The target is an Ig-like domain-containing protein from Neoptera, a group of winged insects: MDFLCFRVTDPPEITLKPKSQQVLNGSVVAFYCAARGDPNPSLYWRKNGKRVSENASRYKLMNFTQPGISLLKIEPVRLQRDNATYECIAENGVGDPVSVEATLTVIEGKSLA

The starting design is a 74-residue minibinder: MSEEEIIELLKRKFRRIIRKVKSKEEVEDAKYEMPNDLVQAYSKVKDNPSVKKKLKKAFEEALEKLEKKAEKLQ

Here is the predicted structure of the unmutated complex.
Amino acid sequence: MDFLCFRVTDPPEITLKPKSQQVLNGSVVAFYCAARGDPNPSLYWRKNGKRVSENASRYKLMNFTQPGISLLKIEPVRLQRDNATYECIAENGVGDPVSVEATLTVIEGKSLA
Amino acid sequence: MSEEEIIELLKRKFRRIIRKVKSKEEVEDAKYEMPNDLVQAYSKVKDNPSVKKKLKKAFEEALEKLEKKAEKLQ
Repeated sequence: MDFLCFRVTDPPEITLKPKSQQVLNGSVVAFYCAARGDPNPSLYWRKNGKRVSENASRYKLMNFTQPGISLLKIEPVRLQRDNATYECIAENGVGDPVSVEATLTVIEGKSLA
Repeated sequence: MSEEEIIELLKRKFRRIIRKVKSKEEVEDAKYEMPNDLVQAYSKVKDNPSVKKKLKKAFEEALEKLEKKAEKLQ
């Protein structure tokens, strides 16, 4: 029936969304994102619509051998400057890229209300 | 705490998390918890690539074990 179907491609699908967080100023935070697809997707991040660079101060994209995962570490977070929407984007050249967003809210050390 | 102790504590925490997972919902919770544990451990080590590599490997191995357990949970 489908001799061509032994080669399968699938567009990317986010399988684990990053989680929005409210954290104290000076904390270390992680945004974690996972996606699947065939070929295995490449993942990257945007902050307020602008792509996060590997060399950005205080921002680290951690590389893994497992495909389809990405971790954005922010160390340390700073008031105001890191309050943002962070977007995980997955793409593999099949169909359109997909994305999901999470927010970071940085608060002062005594903002318990 | 020594860097080797930090690695072992992270591994032990991952083993505990995986052991306690009993549902697919708890697998999702673990996938949110483990990355935070990794970056906290990462921040405690000096700029030592060998130790950071071991921490990342421990995380990747734990994720693989978690996924295999999740397949059995239905």

The site spans several target strands and their adjoining loops. The binder's second helix runs past target L16 and K19 and across a largely nonpolar patch that includes A30, Y32, M62 and L71. Its third helix meets the target loop around F64 and T65. All the structures here are computed, as are the effects on binding, and none has been measured.

## Variant 1: positions 28 and 32

We begin with E to M at position 28 and Y to E at position 32. E28 only grazes target L16, while the binder's Y32 rests against target L16 and K19 and hydrogen-bonds to the K17 backbone.

The variant is predicted to leave the binder about as able to bind, so the starting design remains the parent sequence. M28 settles against target L16, while E32 keeps only the K19 contact. A new salt bridge from binder E33 to target K19 and a hydrogen bond from binder N36 to target Q21 may help offset the losses.

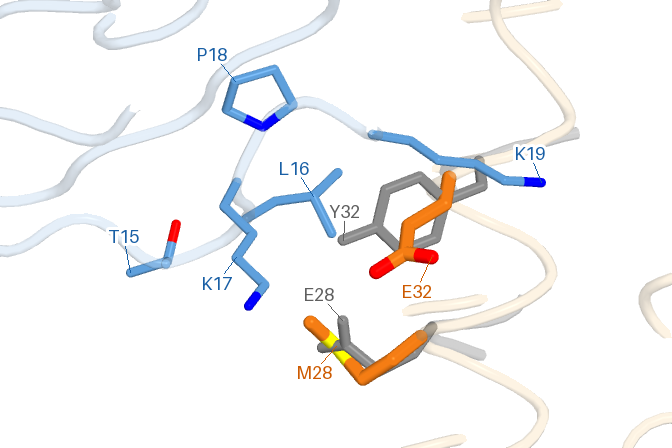
Y to E at position 32 and E to M at position 28 near target L16, K17 and K19, with old side chains gray, new ones orange and target residues blue. Here and below, any dashes link polar atoms that lie close in one sampled model; a bond that most other predictions lack is treated as absent in the text.

## Variant 2: positions 32 and 40

This variant has Y to H at position 32 and Q to L at position 40. The tyrosine touches target L16, K17 and K19, and Q40 hydrogen-bonds to the backbone of target V28.

The binder's predicted hold is stronger, and this becomes the parent sequence. H32 preserves the tyrosine's contacts and adds target P18, while L40 just brushes V28. The smaller ring may suit this loop, though the two mutations cannot be separated.

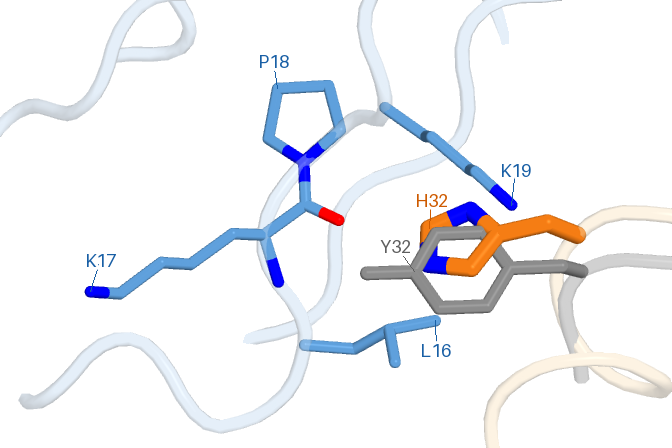
Y to H at position 32, beside target L16, K17, P18 and K19.

## Variant 3: position 36

The binder is altered by N to W at position 36, where asparagine hydrogen-bonds to target Q21 and the backbone of target A30.

Its modeled grip is greatly loosened, and the parent sequence stays. The variant cannot be placed reliably on the target. A bulky indole probably fits poorly where a small amide reaches the backbone.

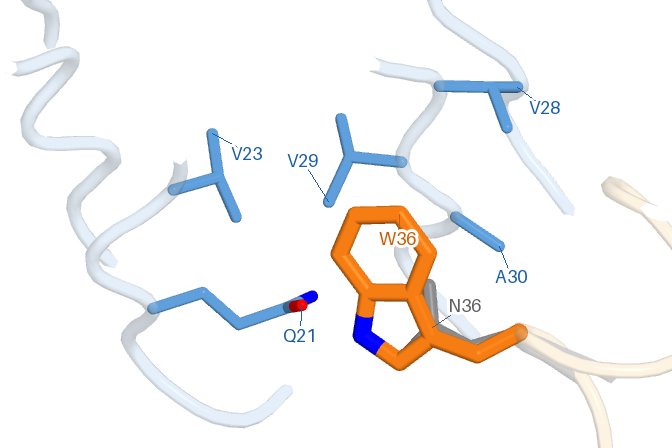
N to W at position 36, laid onto the earlier design's pose near target Q21, V28 and A30.

## Variant 4: position 31

Next is K to E at position 31, whose lysine lies against target L16.

With this mutation, the binder is predicted to grip far worse, and we keep the parent sequence. E31 still touches L16, and binder D29 even gains a salt bridge to target K19, so the contacts do not explain the drop.

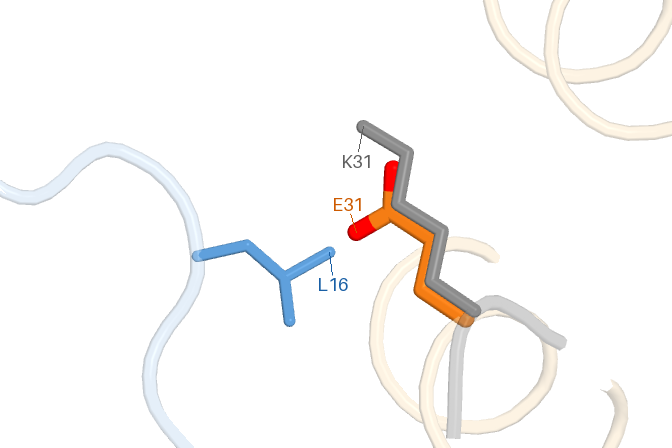
K to E at position 31, next to target L16.

## Variant 5: position 60

The mutation is E to N at position 60. The glutamate lies against target F64 and T65, hydrogen-bonding to both the side chain and backbone of T65.

This variant is expected to bind much more weakly than the parent sequence, and it is dropped. No trustworthy docked arrangement emerges. Shorter and uncharged, asparagine may be unable to hold this loop.

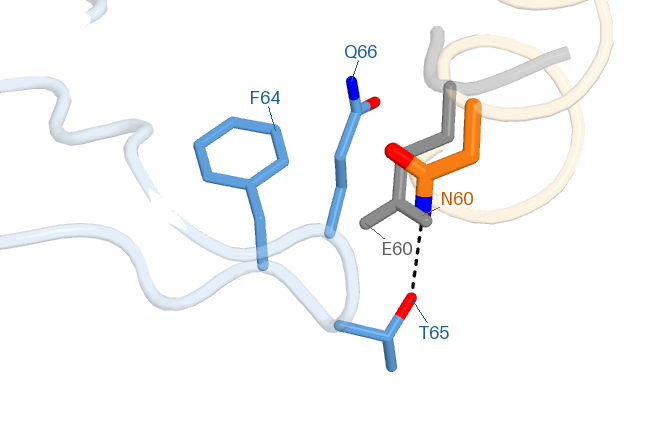
E to N at position 60, by target F64, T65 and Q66.

## Variant 6: position 42

Here we have Y to D at position 42, where the ring leans on target M62.

The modeled complex suggests tighter binding, making this the parent sequence. D42 forms a salt bridge with target K73, likely a better use of a position within reach of that positive charge. Binder K56 picks up target M62 and binder E60 bonds to the target Q66 backbone, although H32 loses P18.

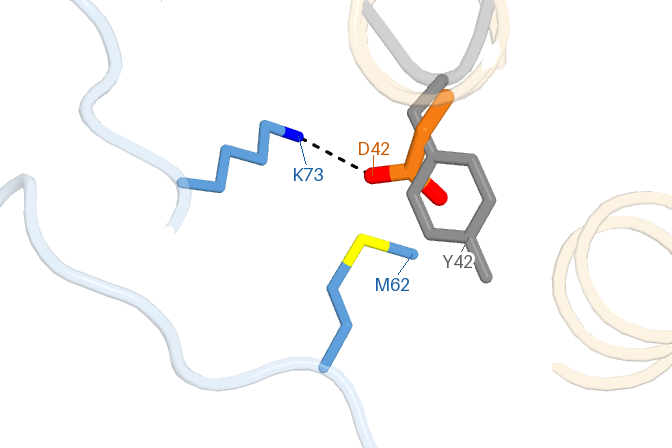
Y to D at position 42, with target M62 and K73.

## Variant 7: position 36

This time the mutation is N to Q at position 36. In the current parent sequence, the asparagine hydrogen-bonds to the backbone of target A30.

The variant is predicted to bind better, and it is carried forward. Q36 bonds to the backbones of both target V28 and A30, and binder S43 gains hydrogen bonds to target K73 and E75. One extra methylene seems to extend the amide's reach without tryptophan's bulk.

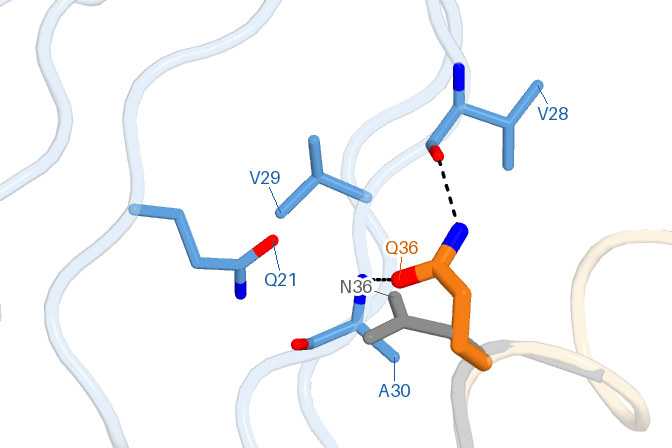
N to Q at position 36, near target Q21, V28 and A30.

## Variant 8: position 40

The mutation is L to R at position 40, which has only glancing contact with target V28.

The computed hold is essentially unchanged, and so is the parent sequence. R40 is just as peripheral, which may explain why a charge is tolerated. Binder D42 loses its contact with target M62, and binder S43 its bond to target K73, at no evident cost.

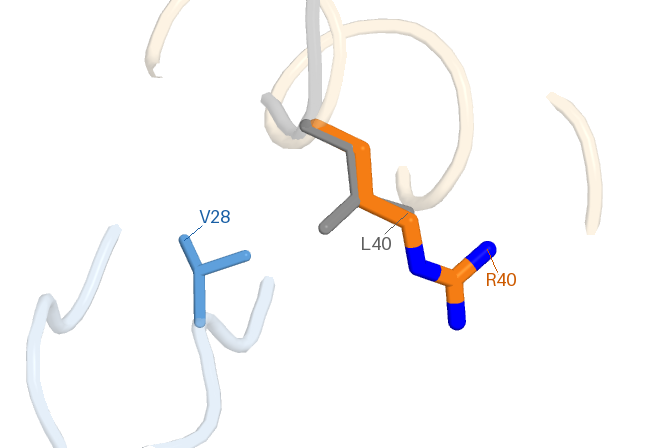
L to R at position 40, beside target V28.

## Variant 9: position 59

The binder is altered by F to V at position 59, whose ring touches two target aromatics, Y32 and F64.

Its predicted grip is sharply loosened, so the parent sequence stands. V59 reaches only F64, and binder S43 loses both hydrogen bonds. Valine is probably too small to span the aromatic pair.

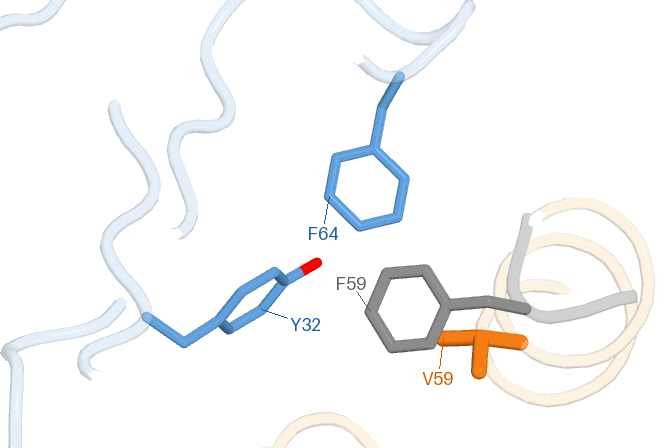
F to V at position 59, with target Y32 and F64.

## Variant 10: position 31

Now comes K to A at position 31, again replacing the lysine against target L16.

With alanine, the binder is expected to grip about the same, and the lysine stays. A31 still touches L16, and binder L63 gains contact with target Y32. The positive charge looks dispensable, suggesting that glutamate's trouble came from adding an acid.

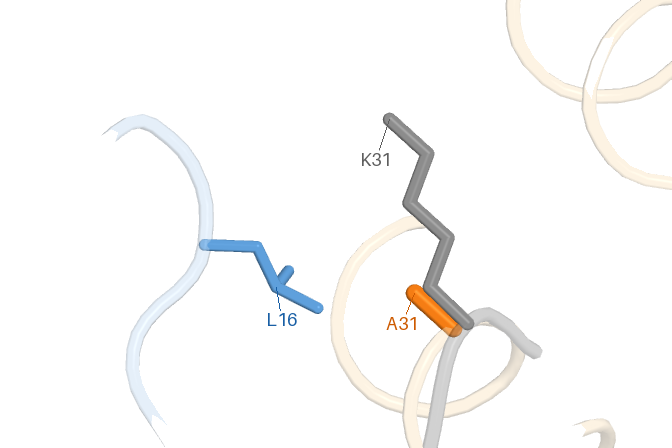
K to A at position 31, next to target L16.

## Variant 11: positions 40 and 59

This variant pairs L to Q at position 40 with F to I at position 59. L40 skims target V28, and F59 bridges target Y32 and F64.

Predicted binding is far weaker than for the parent sequence, which we retain. Q40 recovers its hydrogen bond to the V28 backbone, but I59 misses target Y32. The resemblance to valine points toward position 59, though this pair cannot prove it.

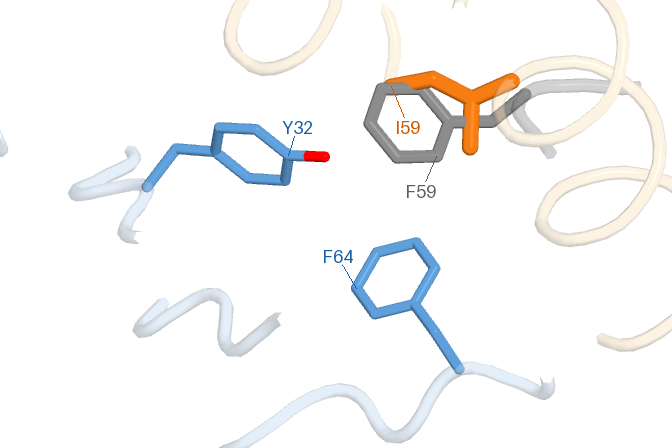
F to I at position 59, with target Y32 and F64.

## Variant 12: positions 35 and 40

The mutations are P to M at position 35 and L to V at position 40. P35 sits against target Y32 and L71, and L40 lightly contacts target V28.

The modeled complex suggests much looser binding, and neither mutation is kept. M35 adds target A30, while V40 has no lasting contact. Binder H32 loses target L16 and binder Q36 loses its A30 bond, so the longer methionine may be displacing the helix.

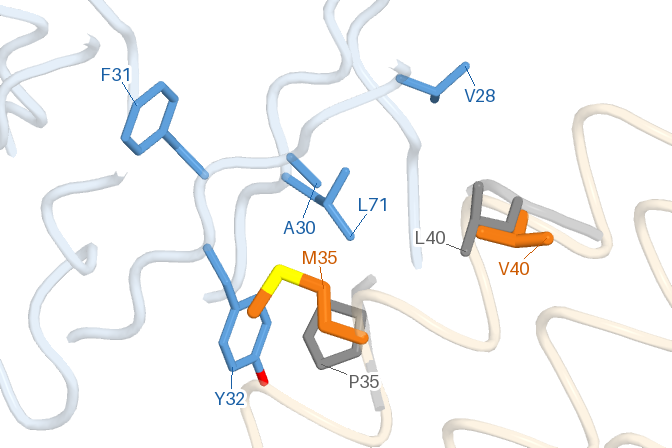
P to M at position 35 and L to V at position 40, near target V28, A30, Y32 and L71.

## Variant 13: position 60

Next is E to D at position 60. The glutamate lies along target F64 and T65 and hydrogen-bonds to T65 and Q66.

The variant is predicted to be less able to bind, leaving the parent sequence in place. D60 still bonds to T65 but no longer nestles against it, and it bonds to Q66 through its own backbone. Binder S43 and K56 also lose hydrogen bonds. Since the drop is milder than with asparagine, both charge and length probably matter.

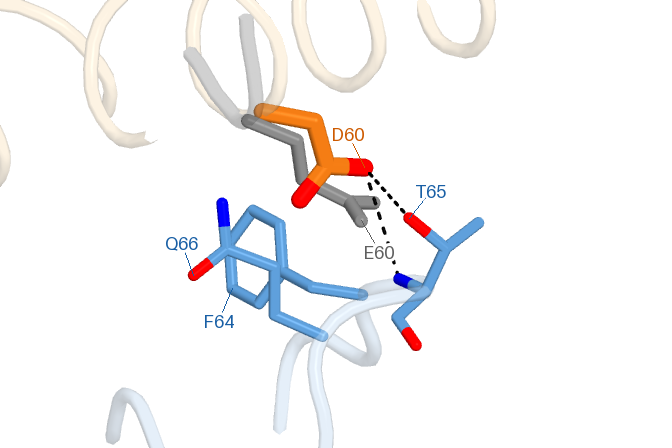
E to D at position 60, by target F64, T65 and Q66.

## Variant 14: positions 39 and 63

This variant combines V to F at position 39 with L to M at position 63. V39 sits among target V28, A30, L71 and K73, while L63 grazes target Y32, Q66 and I69.

The predicted hold is far weaker, and both mutations are discarded. F39 trades target V28 for M62 and L72, and M63 meets target Y32. Binder H32, Q36 and S43 all lose contacts, perhaps because the ring overfills valine's space, although M63 could contribute.

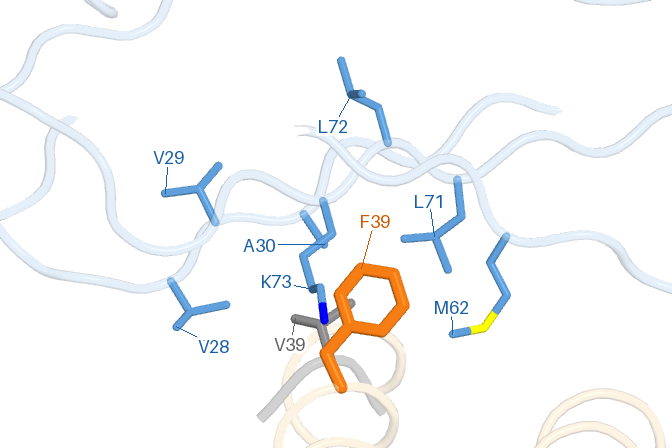
V to F at position 39, among target V28, A30, M62, L71, L72 and K73.

## Variant 15: positions 42 and 59

The binder is altered by D to M at position 42 and F to W at position 59. D42 touches target M62 and pairs with K73, and F59 contacts target Y32 and F64.

Its modeled grip is greatly loosened, so the parent sequence holds. M42 keeps M62 but gives up the salt bridge. W59 adds target I69, while binder L38 and V39 lose target M62 and L71, respectively. The missing charge, the larger ring or both could be responsible.

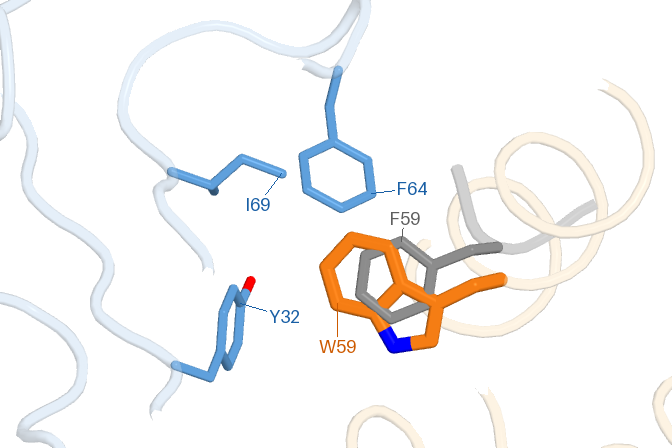
F to W at position 59, with target Y32, F64 and I69.

## Variant 16: positions 35 and 56

The mutations are P to A at position 35 and K to S at position 56. P35 touches target Y32 and L71, while K56 touches target M62 and F64 and bonds to the N63 backbone.

With these, the binder is predicted to grip better, and both are adopted. A35 keeps proline's contacts, and S56 keeps N63 and F64. Binder D29 gains a salt bridge to target K19, binder K31 reaches target Y32, and H32 regains target P18. Alanine may relax the helix, and serine removes a positive charge from a face that meets target lysines, but neither is tested alone.

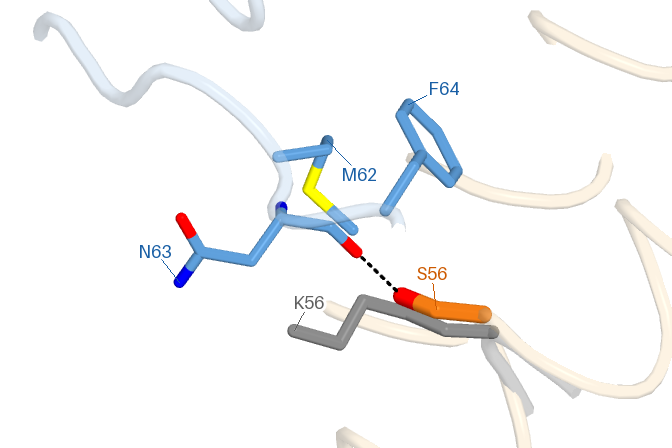
K to S at position 56, near target M62, N63 and F64.

## The resulting design

Variant 16 is the best overall, with a confidently modeled interface and far stronger predicted binding than the start. It carries H32, A35, Q36, L40, D42 and S56: MSEEEIIELLKRKFRRIIRKVKSKEEVEDAKHEMAQDLVLADSKVKDNPSVKKKLSKAFEEALEKLEKKAEKLQ

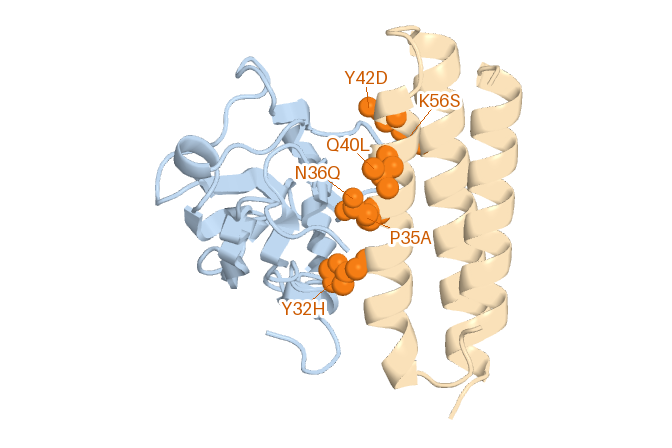
The whole final complex, with the target pale blue, the binder pale orange and side chains that differ from the start as orange spheres.

## What this target wants

The predictions favor a closely fitted nonpolar center: small side chains at binder positions 35 and 39, and phenylalanine at 59 spanning target Y32 and F64. Around it, they favor glutamine at 36 for the target V28 and A30 backbones, aspartate at 42 for target K73, and glutamate at 60 for the T65 loop. Histidine at 32 and serine at 56 fit too, though each arrived alongside another mutation.

Position 31 tolerates alanine and position 40 arginine. The predictions argue against glutamate at 31, tryptophan at 36, and shorter side chains at 59 or 60. Extra bulk at 35, 39 or 59 also looks unfavorable, though that evidence comes only from paired mutations.